Target, the PurS subunit of phosphoribosylformylglycinamidine synthase from Verrucomicrobiota: MKAKVIVMPKAAVLDPQGNAVRDAMQHLGMPEVRSVRIGKYMEIDIEGQNGELESRLHRLCRDLLSNPVIEDYELQKRESGKQEQSKTNTKTKPKRKTNQ

Starting design, a 74-residue minibinder: SRAMERPLRILADYSIALFPMREVFGMSDEEMDELMRELMEIAETIEDDEELYRRAGEILQRWNDRARRAAEAQ

The predicted pose of the binder on its target:
């Protein structure tokens, strides 16, 4: 099973990491930058595929790969069976990419 | 121990903010030590994790604002 995990800061929570990078980008010559959000993207190869593996993966996404107080995670699973996105505490839609 | 676990977790969760503060805005070792003391203090006194991370974010934002303003005044 191949899984993709996206971890992003919660939208309603102060994000000092994104703010620090935004301010740095503005200082270094891009005053047009309005916001920056920084997340983690992981691709995970797992031997096998079943509901028990998926349950353990969700626990690790919550307990190891993210901080549920300040972050949400999105888990996408591929190979065998349906392609599903598992939701987190706060549902977040991926932003549509505008660059080519 | 538990006393060290929470401050280390805050640093791990917010570590990307530290790079611009030091490398772009020139935050000193003394300022970094003071920031660490503030984070350790709330990690020892605030029991609720939601309040803890809210306060940690506010502390980091304040220090970033301070470092940025100091760099822009040069």
């Amino acid at each position: 099973m191949k899984a993709k995990v996206i971890v992003m800061p919660k939208a309603a929570v102060l994000d000092p990491q994104g703010n620090a990078v935004r301010d740095a980008m503005q200082h270094l010559g891009m005053p047009e930058v309005r916001s920056v959000r920084i997340g983690k993207y992981m691709e995970i190869d797992i031997e096998g595929q079943n509901g028990e593996l998926e349950s353990r993966l969700h626990r690790l996404c919550r307990d190891l790969l993210s901080n549920p107080v300040i972050e949400d995670y999105e888990l996408q699973k591929r190979e065998s069976g349906k392609q599903e996105q598992s939701k987190t505490n706060t549902k977040t839609k991926p932003k549509r990419k505008t660059n080519q | 121990s538990r006393a060290m676990e929470r401050p280390l977790r805050i640093l791990a969760d917010y570590s990307i903010a530290l790079f611009p503060m030091r490398e772009v805005f020139g935050m000193s070792d003394e300022e970094m030590d003071e920031l660490m003391r503030e984070l350790m203090e709330i990690a020892e006194t605030i029991e609720d994790d939601e309040e803890l991370y809210r306060r940690a974010g506010e502390i980091l934002q304040r220090w970033n604002d301070r470092a940025r303003r100091a760099a822009e005044a040069q």

The target site comprised a helical surface (Pro16, Gln17, Asn19, Ala20, Val21, Asp23, Ala24, His27 and Leu28), loop residues Leu14, Asp15 and Ile38, and a patch drawn from Asp63 to Glu71. All structures and binding effects were computed, not measured, and may be mistaken. Each candidate was compared with the template, the best design up to that point. The first template was the starting design, which could not be placed reliably on the target.

## Candidate 1: R9Y

R9Y replaced an arginine in binder helix 1, whose contacts were unresolved, with an uncharged aromatic residue. The candidate ranked lower and was discarded. It also lacked a reliable pose, so no contact explained the decline.

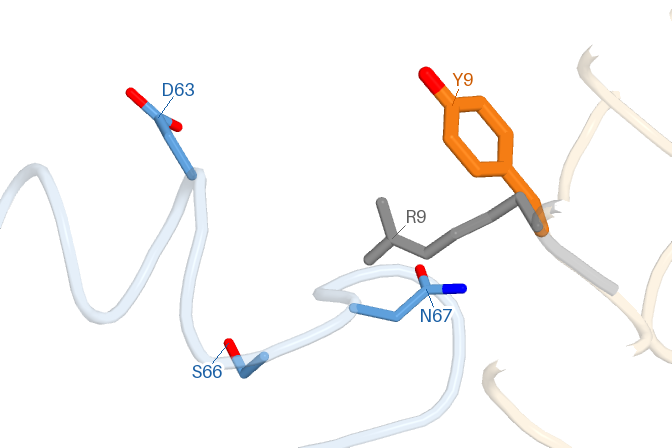
R9Y, with the old side chain in gray, the new one in orange and target Asp63, Ser66 and Asn67 in blue. Dashes in these pictures mark polar contacts in a single prediction; the discussion ignores those that don't recur across predictions.

## Candidate 2: Y14G

Y14G removed a helix 1 side chain with no assignable partners. The mutation was predicted to be harmful and was not kept. The placement remained uncertain, although glycine may have destabilized the helix or removed useful packing.

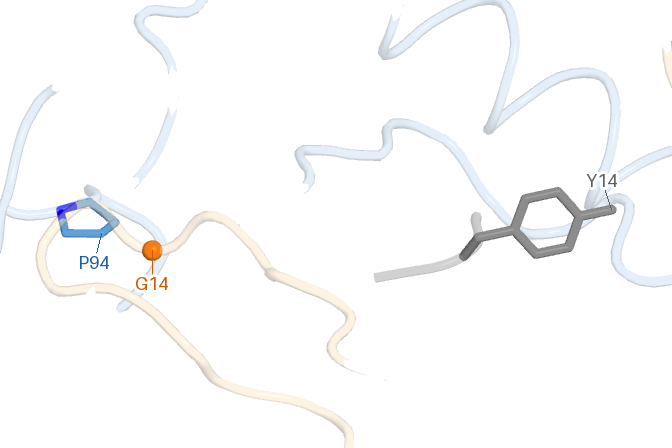
Y14G and target Pro94, with the old binder superposed on the new pose.

## Candidate 3: R68K

In helix 3, R68K exchanged one basic residue, of undetermined contacts, for another. The change was predicted to be neutral, and the template was retained. No dependable pose emerged, but conservation of charge may explain the tolerance.

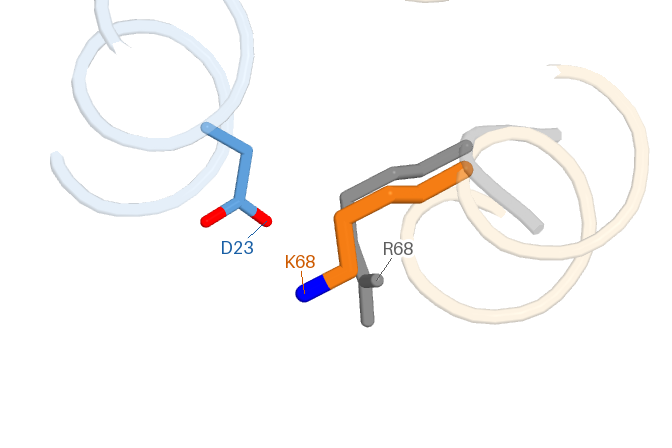
R68K shown with target Asp23.

## Candidate 4: I16F and Q61S

I16F in helix 1 was combined with Q61S in helix 3; neither original residue had defined contacts. The candidate ranked about level with the template and was not adopted. It did yield a pose, in which binder Phe16 hydrogen-bonded through its backbone to target Gln17 and lay against target Gln17, Val21 and Ile38. Binder Ser61 only grazed target Leu14 and Pro16. The effects of the two mutations could not be separated.

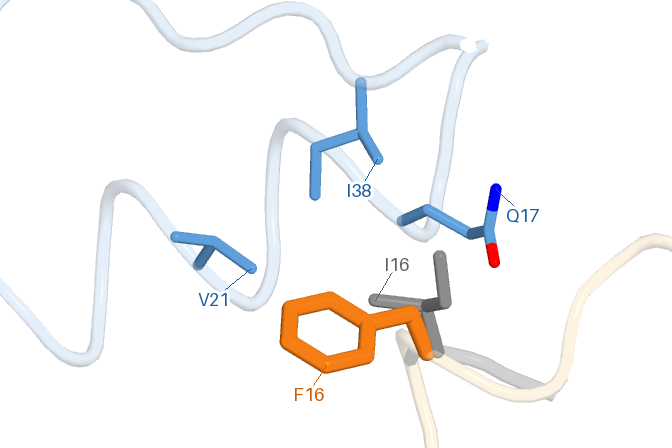
I16F shown with target Gln17, Val21 and Ile38.

## Candidate 5: P20V

P20V replaced a proline within helix 1 that had no established contacts. The modelled interface improved greatly, and this candidate became the template. Binder Val20 rested on target Ala20, Val21 and Ala24. Proline lacks the amide hydrogen needed for helical hydrogen bonding, so its removal probably regularized the helix, while valine suited the shallow nonpolar surface.

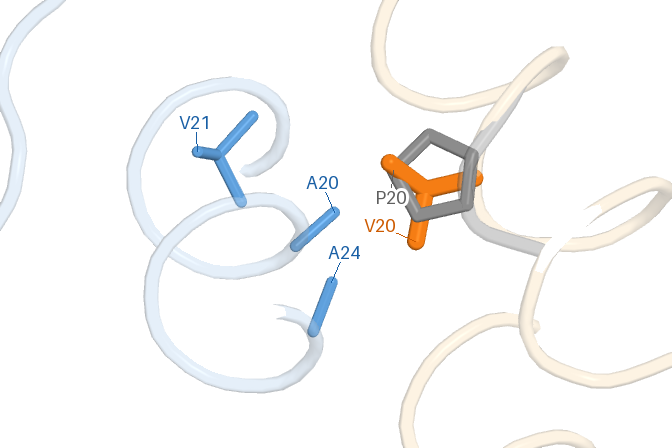
P20V shown with target Ala20, Val21 and Ala24.

## Candidate 6: N64L

N64L altered a helix 3 asparagine that contacted target Ala20 and hydrogen-bonded to target Asp23. The candidate outperformed the template in silico and replaced it. Binder Leu64 packed against target Asn19 and Ala20, while the hydrogen bond disappeared, as did a contact between binder Phe25 and target Ala24. Leucine's nonpolar surface and higher helix propensity may have outweighed these losses.

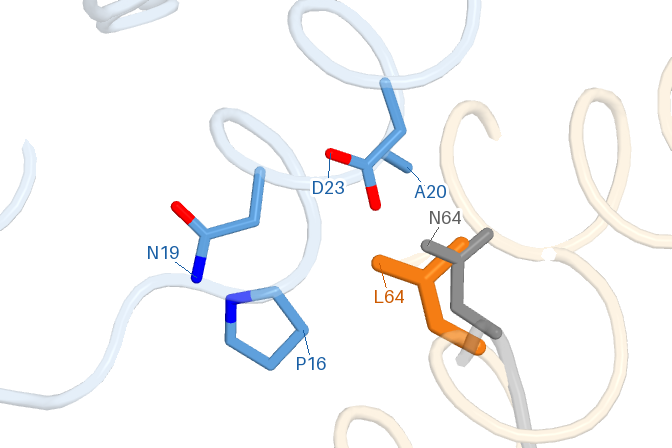
N64L shown with target Pro16, Asn19, Ala20 and Asp23.

## Candidate 7: Q61A

Q61A truncated a helix 3 glutamine that lay against target Leu14 and Asn19 and hydrogen-bonded to the latter. It was predicted to be strongly deleterious and was rejected. Binder Ala61 scarcely reached target Leu14, and new contacts from binder Tyr53 to target Asn67 and Ile70 did not compensate. The position appeared to need glutamine's reach, its amide, or both.

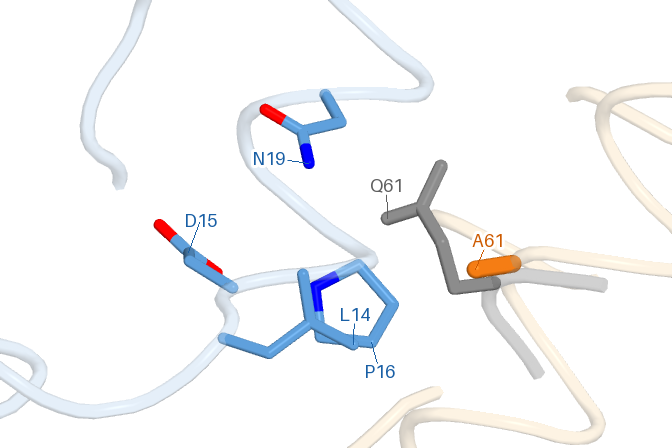
Q61A shown with target Leu14, Asp15, Pro16 and Asn19.

## Candidate 8: S15D and A17T

S15D and A17T changed two helix 1 residues that each hydrogen-bonded to target Gln17 through the binder backbone. Together they were predicted to be beneficial, and both were carried forward. Binder Asp15 hydrogen-bonded to target Gln17. Binder Thr17 kept the backbone bond, added bonds to target Gln17 and to the main chain of target Pro16 and Gln17, and contacted target Pro16 and Ala20. Binder Arg9 lost its bond to the target Ser66 backbone. The richer polar network probably accounted for the gain, although neither mutation was tested alone.

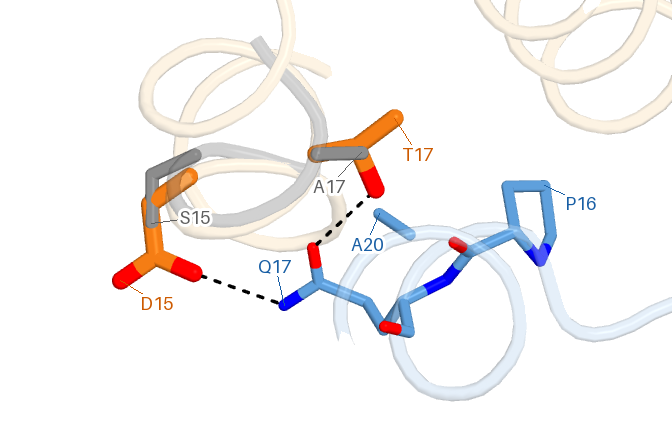
S15D and A17T shown with target Pro16, Gln17 and Ala20.

## Candidate 9: V24W and L64F

V24W and L64F introduced aromatic rings where binder Val24 had touched target Ala24 and Leu28, and binder Leu64 had touched target Asn19 and Ala20. The candidate ranked far lower and was dropped. It could no longer be positioned with confidence. Either ring, or both, may have been too bulky for close packing against the target helix.

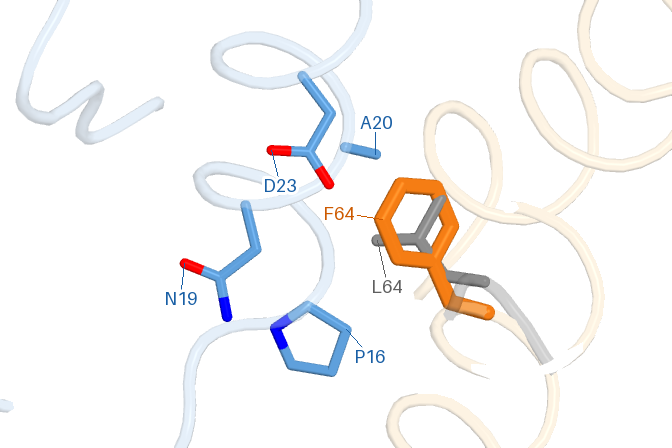
L64F shown with target Pro16, Asn19, Ala20 and Asp23.

## Candidate 10: I16W

I16W enlarged a residue that contacted target Gln17 and Ile38 and bonded to that glutamine through its backbone. The mutation was predicted to be harmless but offered no advantage, so the template stood. Binder Trp16 preserved the backbone bond and lay against target Val21 and Ile38, while binder Asp13 lost its packing with target Asn67. This position seemed to have room for a large ring.

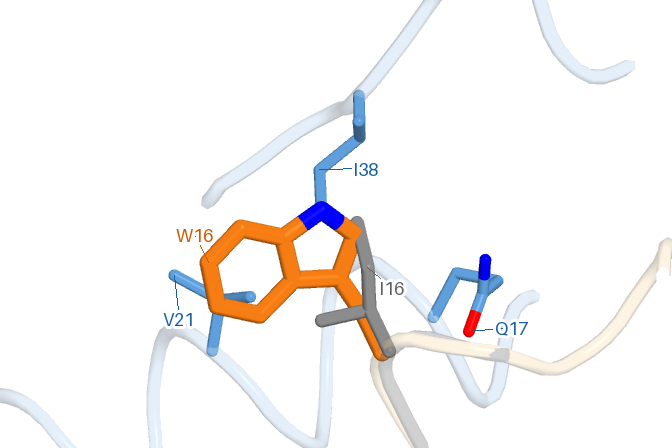
I16W shown with target Gln17, Val21 and Ile38.

## Candidate 11: V20M

V20M substituted a longer, flexible side chain for the valine that now sat on target Ala20 and Ala24. The ranking was essentially unchanged, and valine was retained. Methionine covered the same alanines, while binder Val24 gained contact with target His27 and binder Phe25 with target Ala24. Valine apparently already supplied the packing that mattered here.

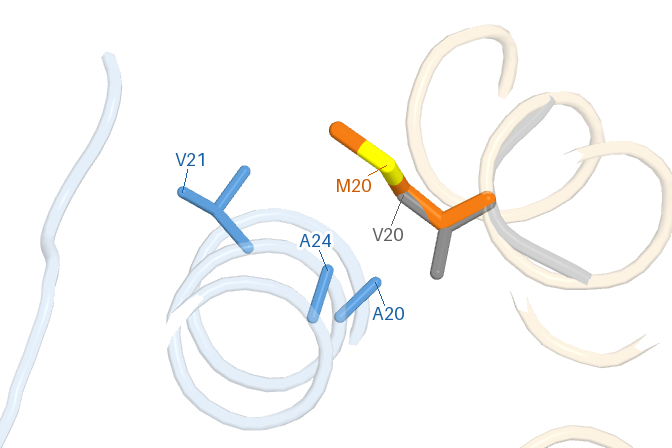
V20M shown with target Ala20, Val21 and Ala24.

## Candidate 12: I16S

I16S put a small polar residue in place of the isoleucine lying against target Gln17 and Ile38. This candidate underperformed in silico and was set aside. Serine kept the backbone bond to target Gln17 but none of the packing. Binder Asp13 also stopped packing against target Asn67, and binder Arg9 switched a hydrogen bond from the backbone of target Leu64 to that of target Ser66. Given the tolerance of tryptophan, lost hydrophobic contact was the likely cause.

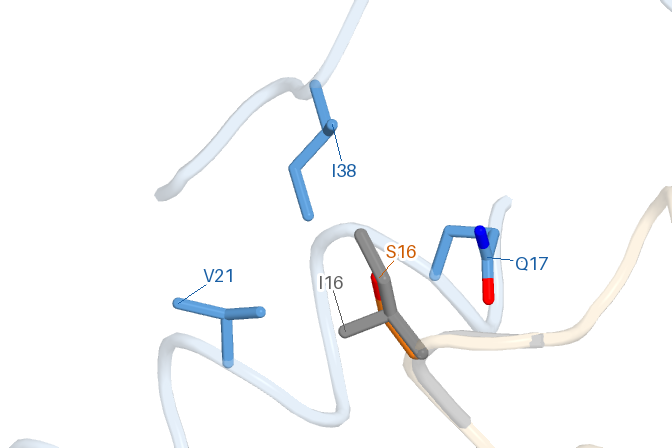
I16S shown with target Gln17, Val21 and Ile38.

## Candidate 13: T17A and L64N

T17A and L64N restored two starting residues. Binder Thr17 had engaged target Pro16, Gln17 and Ala20, and binder Leu64 had contacted target Asn19 and Ala20. The modelled interface deteriorated sharply, and the template was kept. Binder Ala17 made only a backbone bond and packing contact with target Gln17, while binder Asn64 touched target Ala20 and regained its bond to target Asp23. Hydrogen bonds from binder Asp15 to target Gln17 and from binder Arg9 to the target Leu64 backbone vanished, although binder Phe25 and Tyr53 gained packing. Candidate 6 suggested that L64N contributed, and the thinner polar network may have added to the cost.

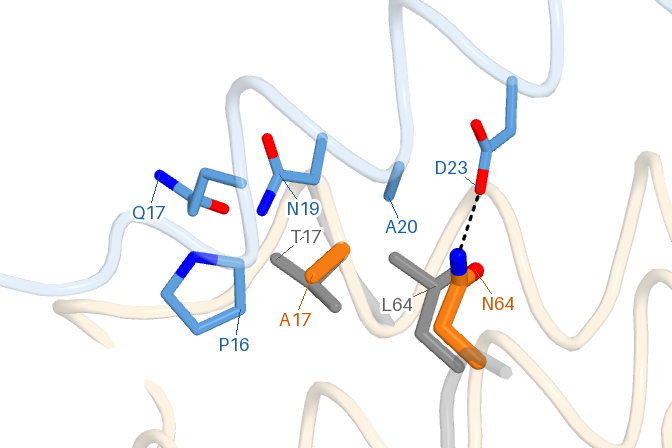
T17A and L64N shown with target Pro16, Gln17, Asn19, Ala20 and Asp23.

## Candidate 14: D13P

D13P replaced a helix 1 aspartate near the like-charged target Glu71. It had contacted target Asn67 and Ile70 and hydrogen-bonded to that asparagine and, through its backbone, to target Gln17. Predicted to be very harmful, the mutation was discarded. Proline kept the backbone bond and the contact with target Ile70 but lost target Asn67, and binder Thr17 lost its bond to the target Pro16 backbone. These losses, perhaps with helix distortion, likely outweighed any relief of charge repulsion.

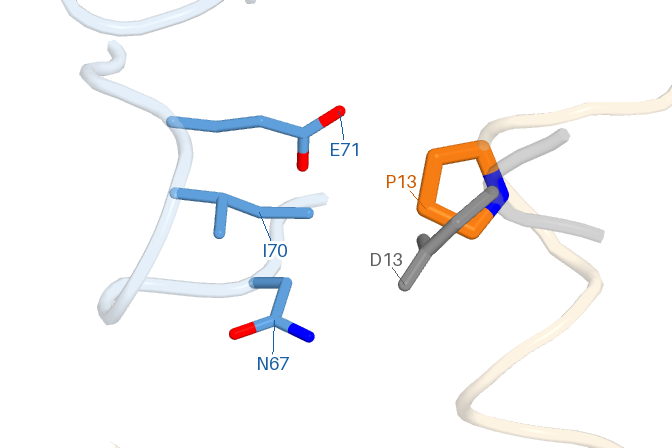
D13P shown with target Asn67, Ile70 and Glu71.

## Candidate 15: V20I

V20I added one carbon to the valine contacting target Ala20 and Ala24. The candidate performed comparably in silico and did not displace the template. Binder Ile20 additionally reached target Val21, while binder Ile16 ceased packing against target Gln17. As with methionine, extra nonpolar bulk seemed acceptable but unnecessary.

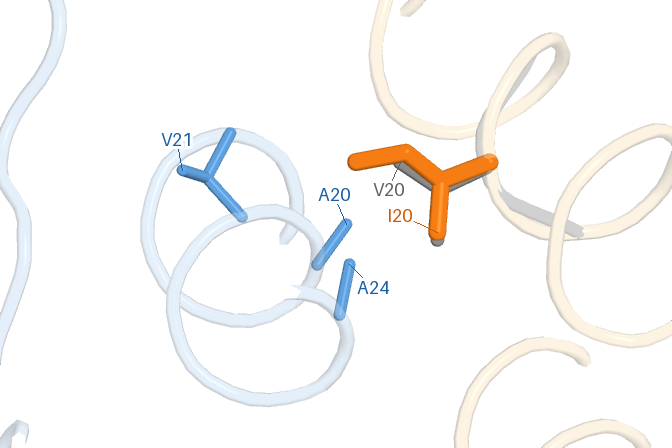
V20I shown with target Ala20, Val21 and Ala24.

## Candidate 16: D15L and L64F

D15L removed a carboxylate hydrogen-bonded to target Gln17, and L64F enlarged the leucine against target Asn19 and Ala20. The pair ranked far below the template and was rejected. No reliable pose remained. Sharing L64F with candidate 9 made phenylalanine a suspect, but it was never isolated, and the lost carboxylate could also have mattered.

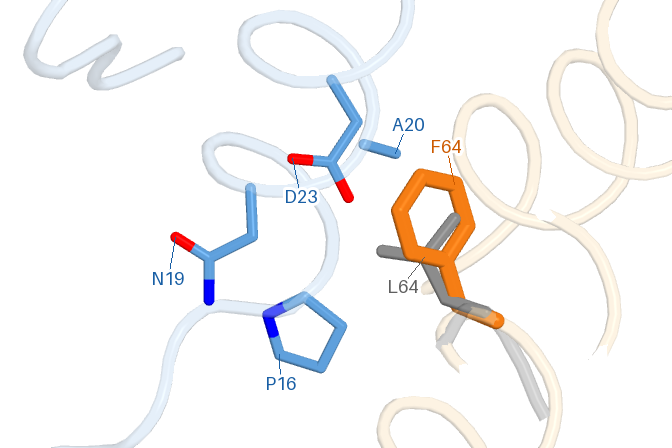
L64F with target Pro16, Asn19, Ala20 and Asp23, with the variant superposed on the earlier design's pose.

## Final design and target preferences

The best design carried S15D, A17T, P20V and N64L, ranked far above the start and had a confidently predicted interface.

Final sequence: SRAMERPLRILADYDITLFVMREVFGMSDEEMDELMRELMEIAETIEDDEELYRRAGEILQRWLDRARRAAEAQ

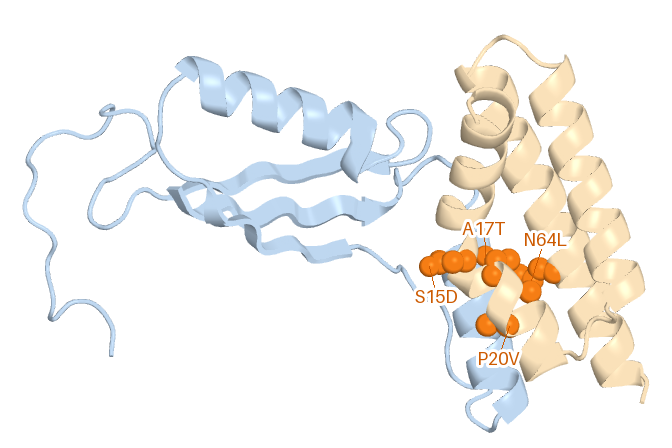
The final complex, with the target in pale blue, the binder in pale orange and side chains differing from the start as orange spheres.

The predictions favored a polar network around target Gln17, built from the binder backbone at positions 13, 16 and 17 and the side chains of Asp15 and Thr17. Nearby, binder Asp13 bonded to target Asn67, and binder Arg9 to the backbone of target Asp63 and Leu64.

Nonpolar packing flanked this network. Binder position 16 favored a sizeable hydrophobic residue against target Ile38, and position 20 accepted valine, isoleucine or methionine over target Ala20 and Ala24. Binder Tyr14 covered target Pro16, and binder Val24 met target Ala24 and Leu28. On binder helix 3, the predictions favored glutamine at 61, bonded to target Asn19, and leucine at 64, while Arg68 formed a salt bridge with target Asp23.

The predictions argued against proline at binder positions 13 and 20, tyrosine at 9, glycine at 14, serine at 16 and alanine at 61. Tryptophan at 24, phenylalanine at 64 and leucine at 15 also appeared best avoided, although that evidence came only from paired mutations.